# Side-chain replacements in a minibinder against a DUF1801 protein

The target is a DUF1801 domain-containing protein from Bacteroidota.

Target sequence: MNREILKDLIKFLKPYDKNVVETTLLLRDFIIEQQPDCNELIYDNYNAVAIGFSTTDRQKELYCHVPVYTQYVNIGFNKGTQLDDLKGLLKGTGNSIRHITVYNLADFSEKYRKRLLKQTYNLSIDTLENKEQKIKGQLIIKSISATKKRPS

Starting binder sequence: LTEPVTKADLKLLTHYEPMRLAMVAYDRLGTEDATNADIIAVMIEIAQENPETYGIIDERKRAQ

Predicted complex (target, then binder):
């Protein structure tokens, strides 16, 4: 592991059911393995713990994210409307973000995961105005909500 | 396990195993005042006790 252990992420995930935590950690590992230089922006929000993946230390450059809910996780694609969704798996109605709900990672094709992640990462890199702003391998706590409507 | 577990062994693991191990170590410490260094030290202890569970043996073979 090339990343520093962050106690706060452990504390945020601890109250969730073991199955949800396992799916979160497996998905996180997969995403990092595809782009090892990604940064993790951690949001301990009112409705969810979210792990954002960015090419910089800024939310503006998030290319995907993993919001953790009580009984499932999503993988969200921050510019999901711009992705080539060959299998039609992306859901959502907004102008930009699309997602896939992951109840069991084994049901989400590894090859298709890789394809979507490569596209969304390359889109983020290609639209970065100053590629020297790219930083890598950081894990950063971005918010901690004082009130939470979820396991805490 | 012929050699003691070290911090370097933890760095050879994927990102899944160290987080799972870290969560167990955090629970063993039982305090919110634990530092990341405290967690890592207990991770090493747990991995020494259970080297197959957390992938130490497999990753040492891969690194050879």
């Amino acid at each position: 592991m090339n990343r520093e252990i962050l106690k706060d992420l452990i504390k945020f995930l601890k109250p969730y059911d073991k199955n949800v935590v396992e799916t979160t950690l497996l998905l996180r590992d997969f995403i990092i393995e595809q782009q090892p230089d990604c940064n993790e922006l951690i949001y301990d929000n009112y409705n969810a713990v979210a792990i954002g993946f960015s090419t910089t230390d800024r939310q503006k450059e998030l290319y995907c994210h993993v919001p953790v809910y009580t009984q499932y996780v999503n993988i969200g694609f921050n510019k999901g409307t711009q992705l080539d969704d060959l299998k039609g798996l992306l859901k959502g109605t907004g102008n930009s973000i699309r997602h896939i709900t992951v109840y069991n990672l084994a049901d989400f094709s590894e090859k298709y995961r890789k394809r979507l992640l490569k596209q969304t990462y390359n889109l983020s890199i290609d639209t970065l105005e100053n590629k020297e702003q790219k930083i890598k391998g950081q894990l950063i706590i971005k918010s901690i909500s004082a009130t939470k409507k979820r396991p805490s | 396990l012929t050699e003691p577990v070290t911090k370097a062994d933890l760095k050879l693991l994927t990102h899944y195993e160290p987080m799972r191990l870290a969560m167990v170590a955090y629970d063993r410490l039982g305090t919110e005042d634990a530092t990341n260094a405290d967690i890592i030290a207990v991770m090493i202890e747990i991995a020494q006790e259970n080297p197959e569970t957390y992938g130490i043996i497999d990753e040492r073979k891969r690194a050879q």

All structures and binding outcomes here are predictions from modeled complexes, not measurements.

## K11->D and D33->E

If K11->D and D33->E are made, the binder is predicted to bind the target better. The starting design has no reliable placement on the target, whereas this mutant settles into one. Binder D11, in helix 1, rests against target N2, and binder E33, in a loop, grazes target K7.

Trading a lysine for an acid may suit a stretch of target rich in basic residues, but the effects of the two replacements cannot be separated. The mutant becomes the current lead.

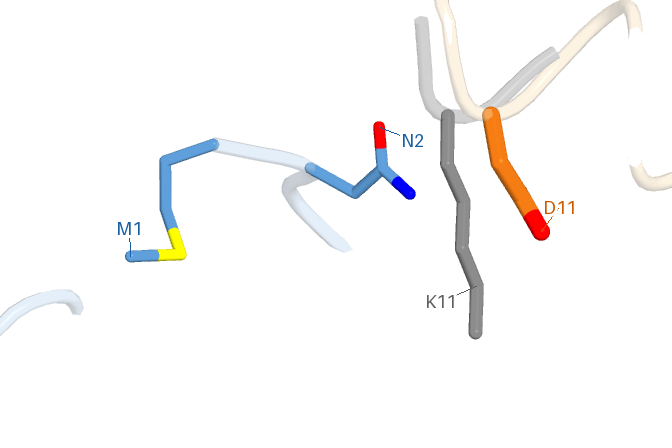
K11->D beside target M1 and N2, with the old side chain in gray, the new one in orange and target residues in blue. The close-ups each come from a single predicted structure, whose polar contacts are dashed; the text follows the consensus of the predictions, so the two can differ.

## Y16->M and A34->L

Carrying Y16->M and A34->L, the binder forms a predicted interaction that is far weaker than that of the current lead. In the lead, Y16 of helix 2 lies against target L25, L26 and D29, with a backbone hydrogen bond to D29. The backbone of binder A34 bonds to target K7.

The mutant has no dependable bound arrangement. Methionine may be a poor substitute for a broad aromatic ring, or leucine may crowd a closely fitted loop. Neither replacement is kept.

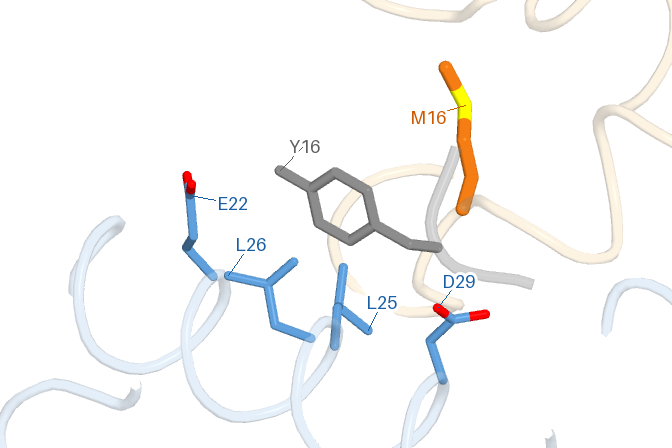
Y16->M, overlaid on the earlier complex, with target E22, L25, L26 and D29.

## N50->D

N50->D counts as a heavy loss for predicted binding. Binder N50 sits in a loop and has no lasting contact with the target, yet with aspartate there the binder can no longer be placed with confidence.

The contacts do not explain this. Exchanging a neutral amide for a charge might disturb the binder's own fold. The current lead retains N50.

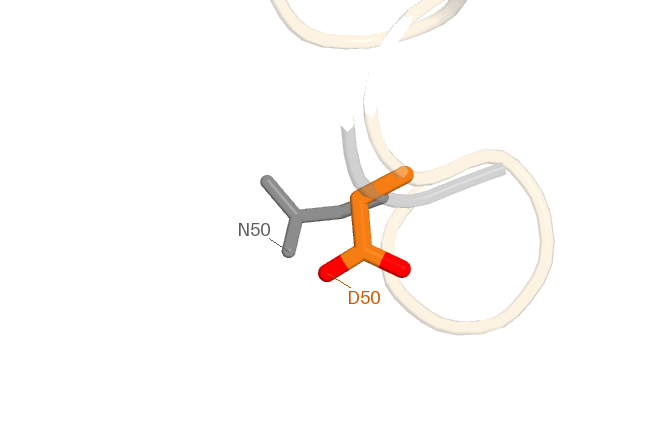
N50->D, overlaid on the earlier complex, with no target residue near enough to draw.

## G55->R

Modeled binding after G55->R is weaker. Binder G55, in helix 4, makes no consistent contact with the target, and the arginine mutant lacks a well-defined binding position.

Glycine fits tight spaces and backbone angles that other residues cannot, so the cause may again lie within the binder. The replacement is dropped.

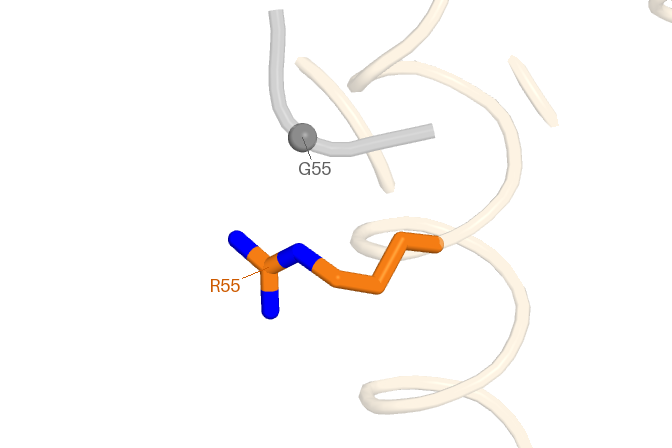
G55->R, superimposed on the earlier complex, with no target residue in drawing range.

## L13->I and D27->E

Put simply, L13->I and D27->E are expected to make this binder stick to the target much less tightly. In the current lead, loop residue L13 has no stable target contact, while D27 of helix 2 forms a salt bridge with target K14. The mutant finds no convincing fit.

Glutamate preserves the charge but carries it farther out, which could spoil the salt bridge. Isoleucine branches closer to the backbone than leucine and could reshape the loop. Either may be responsible, and both are discarded.

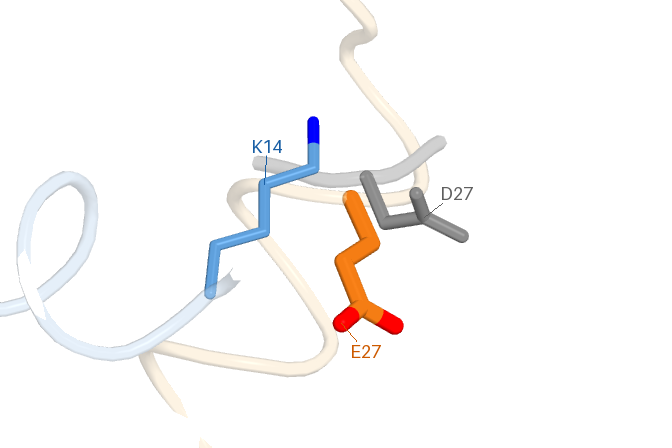
D27->E with target K14.

## E33->L

The computed result for E33->L is much weaker binding to the target. Binder E33 only brushes target K7, but with leucine in its place the complex becomes uncertain.

So light a contact hardly accounts for the loss. An acid may help through longer-range attraction to the target's lysines, or by keeping the loop well hydrated, and leucine offers neither. E33 stays.

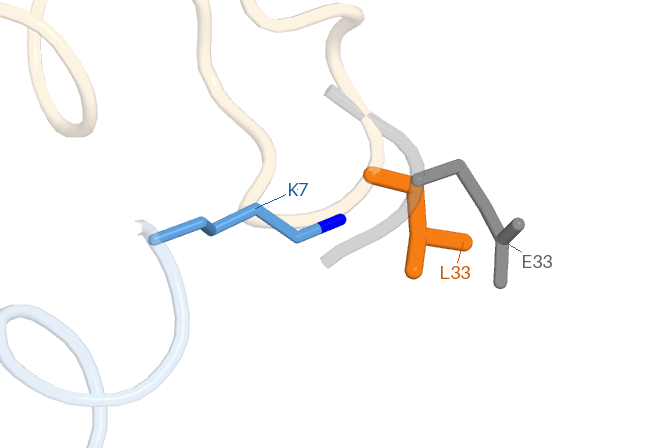
E33->L, overlaid on the earlier complex, with target K7.

## E32->Q

If E32->Q is made, the binder is predicted to bind the target far worse. In the current lead, loop residue E32 makes a backbone hydrogen bond to target K7 and a salt bridge with target K11. The mutant has no reliable placement.

Glutamine is nearly the same size as glutamate but is uncharged, so it cannot form a salt bridge. This suggests that negative charge matters here, and the lead keeps E32.

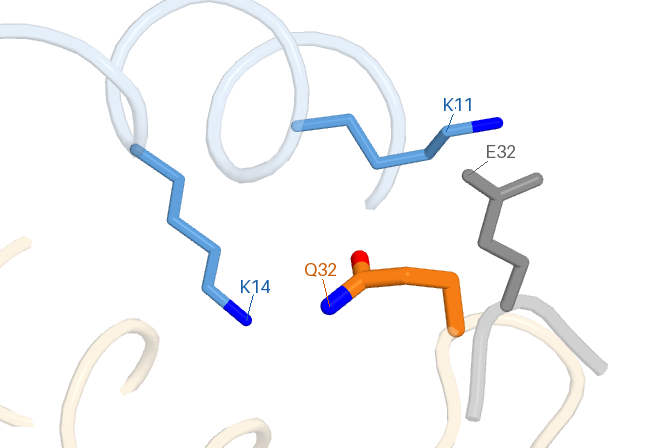
E32->Q, superimposed on the earlier complex, with target K11 and K14.

## L1->M and T53->I

Carrying L1->M and T53->I, the binder forms a modeled interaction that is stronger than that of the current lead. Neither position 1, at the binder's tip, nor position 53, in helix 4, holds a contact with the target before or after. Elsewhere, however, binder T14 gains a hydrogen bond to target D29.

The benefit is presumably indirect, perhaps a small shift in how the binder sits, and cannot be assigned to either replacement alone. Both are carried forward in the new lead.

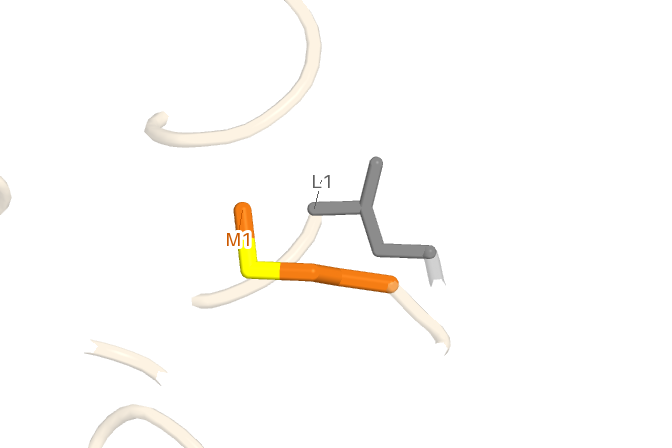
L1->M, with no target residue close enough to show.

## L13->G and H15->N

L13->G with H15->N amounts to a major setback for predicted binding. In the current lead, L13 now shares a backbone-to-backbone hydrogen bond with target M1. Binder H15, in helix 2, lies against target R3, D29 and I32, and its backbone bonds to D29.

The mutant loses any clear binding position. Glycine may loosen the loop, and asparagine offers less packing surface than the histidine ring, though their separate effects are unknown. The lead is unchanged.

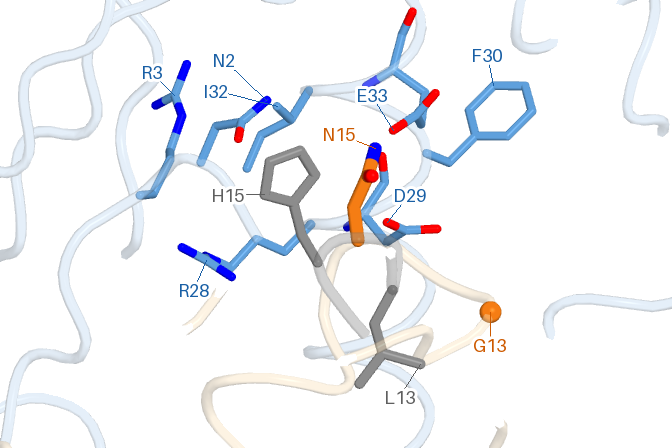
H15->N and L13->G, overlaid on the earlier complex, with target residues including R3, D29 and I32.

## P18->A

Predicted binding after P18->A is much stronger. Binder P18, in helix 2, presses against target M1, which the alanine scarcely reaches. The hydrogen bond from binder T14 to target D29 also disappears, as does the packing of binder M23 against target L13.

These losses do not explain a gain. A plausible reason is that proline lacks a backbone amide hydrogen and can strain a helix, whereas alanine favors one. The helix that supplies much of the interface may therefore be better formed. This mutant becomes the current lead.

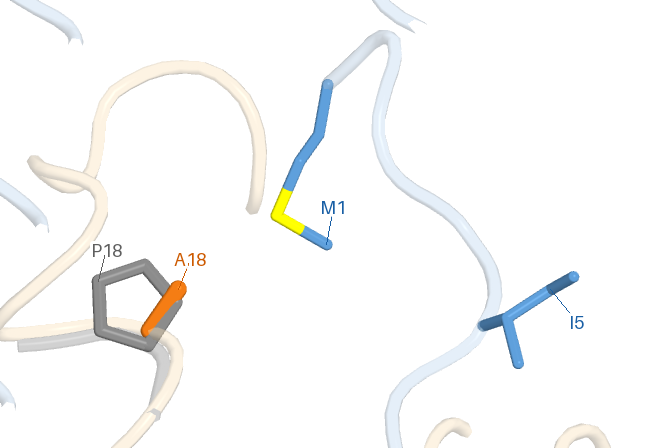
P18->A with target M1 and I5.

## T2->S and Y26->F

In short, T2->S and Y26->F are expected to leave this binder sticking to the target about as before. Binder position 2 has no persistent target contact with either side chain. Binder Y26, in helix 2, nestles against target I10, K11 and K14, and phenylalanine keeps these neighbors while adding target K7.

The ring, which can lie along the hydrocarbon part of a lysine, seems to matter more than the hydroxyl. With no clear gain, neither replacement is adopted.

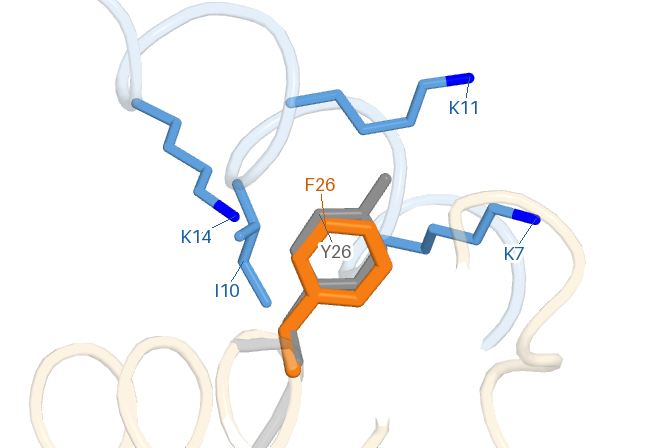
Y26->F with target K7, I10, K11 and K14.

## R20->Y and N36->Q

For R20->Y with N36->Q, the computation gives far weaker binding. In the current lead, R20 of helix 2 leans on target L25, and N36 of helix 3 hydrogen-bonds to the backbone of target K7. No trustworthy complex emerges for the mutant.

A rigid tyrosine may not fit where a flexible arginine does, and the longer glutamine may overshoot its backbone partner. The pair is set aside without showing which replacement is at fault.

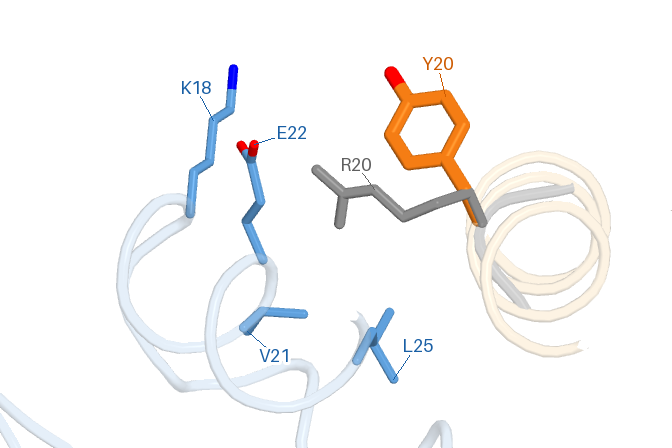
R20->Y, superimposed on the earlier complex, with target K18, V21, E22 and L25.

## E32->D

If E32->D is made, the binder is predicted to bind the target worse. Both side chains leave intact the hydrogen bond from the binder's backbone to target K7. The earlier salt bridge to target K11 is no longer evident in the current lead, so the contacts reveal no cause.

Aspartate may hold its charge less favorably near the target's lysines. Together with E32->Q, this suggests that both charge and reach count. E32 remains.

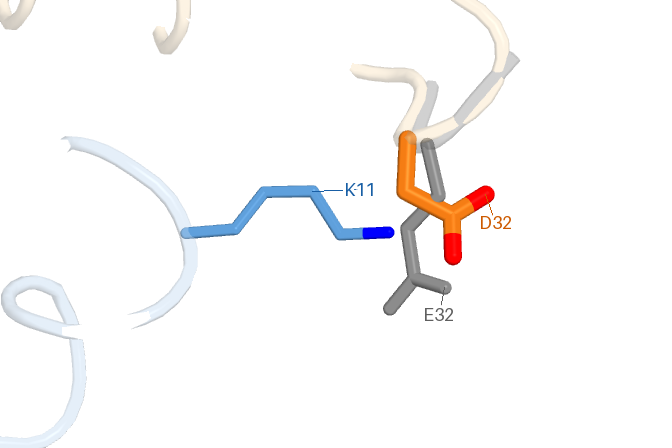
E32->D with target K11.

## D11->I and Y26->W

Carrying D11->I and Y26->W, the binder forms a predicted interaction far weaker than that of the current lead. Binder D11 now rests on target M1, while isoleucine only skims target M1 and N2. At binder position 26, tryptophan keeps target I10 and K11 and gains K7, but gives up K14.

Elsewhere, binder N36 comes to pack against target K7, binder R20 leaves target L25, and binder E32 loses its backbone bond to target K7. The larger ring may shift the binder, but removing the aspartate could also contribute. Neither replacement is kept.

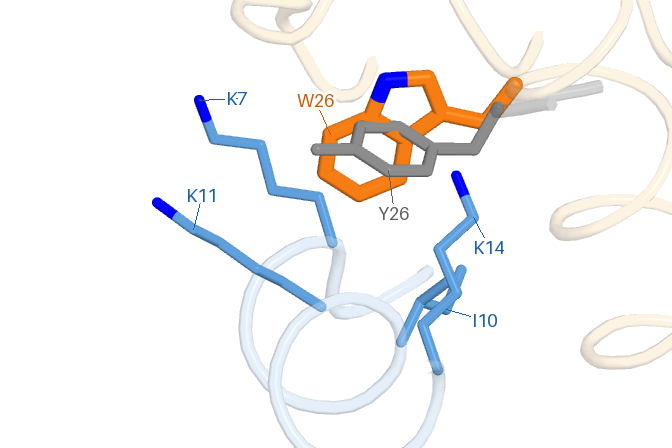
Y26->W with target K7, I10, K11 and K14.

## Y26->R

Y26->R rates as a severe loss for modeled binding. The binder's tyrosine covers target I10, K11 and K14, whereas the arginine mutant has no settled position on the target.

Arginine removes the aromatic ring and brings positive charge close to lysines, so poorer packing and repulsion are both likely causes. The current lead keeps Y26.

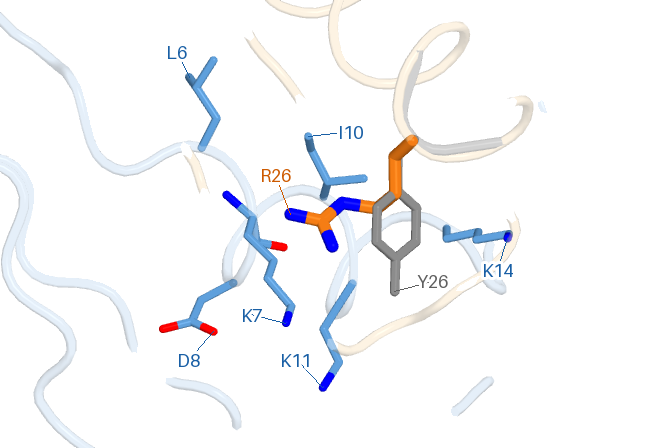
Y26->R, overlaid on the earlier complex, with target residues including K7, I10, K11 and K14.

## Y16->W

Computed binding after Y16->W is much weaker. Binder Y16 now sits against target E22, L25, L26 and D29. Tryptophan preserves most of this packing and the backbone hydrogen bond to D29, but loses target E22.

That is a modest visible change for so large a penalty. The site may favor the particular shape or hydroxyl of tyrosine over greater aromatic bulk. The replacement is rejected.

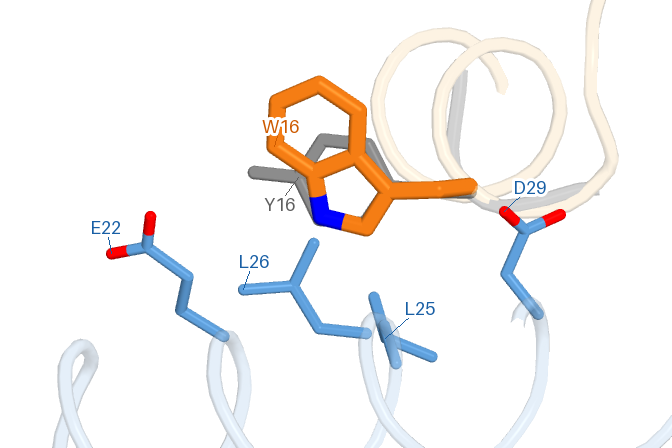
Y16->W with target E22, L25, L26 and D29.

## L1->M, K11->D, P18->A, D33->E and T53->I together

The best design overall is the lead established by P18->A, which carries these five replacements. It is predicted to bind far better than the starting design, and its interface is modeled with confidence.

Final binder sequence: MTEPVTKADLDLLTHYEAMRLAMVAYDRLGTEEATNADIIAVMIEIAQENPEIYGIIDERKRAQ

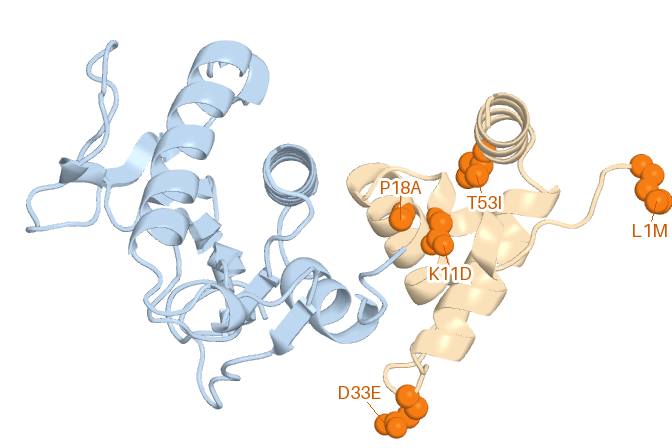
The whole final complex, with the target in pale blue, the binder in pale orange and side chains that differ from the start as orange spheres.

The predictions favor a binder that presents helix 2 to the target, with alanine rather than proline at position 18. At one end of this helix, H15 meets target D29 and I32, and Y16 covers target E22, L25, L26 and D29. Tyrosine is the preferred ring at position 16. In the middle, long flexible side chains meet a nonpolar patch: binder M19 on target L9, I10 and L25, binder R20 on target L25, and binder M23 on target I10 and V21. The methionines are untested by replacement. At the far end, binder position 26 suits tyrosine or phenylalanine, and the acidic D27 pairs with target K14.

Beyond this helix, binder D11 rests on target M1. Target K7 is held by the backbones of binder E32 and A34, a hydrogen bond from binder N36 and packing from binder I39. The predictions favor an acidic loop here, with glutamate at positions 32 and 33.

They disfavor tryptophan at binder position 16, arginine and possibly tryptophan at 26, a shorter acid at 32, and loss of charge at 32 or 33. They also favor keeping binder N50 and G55, since even a residue with no lasting target contact can be costly to replace.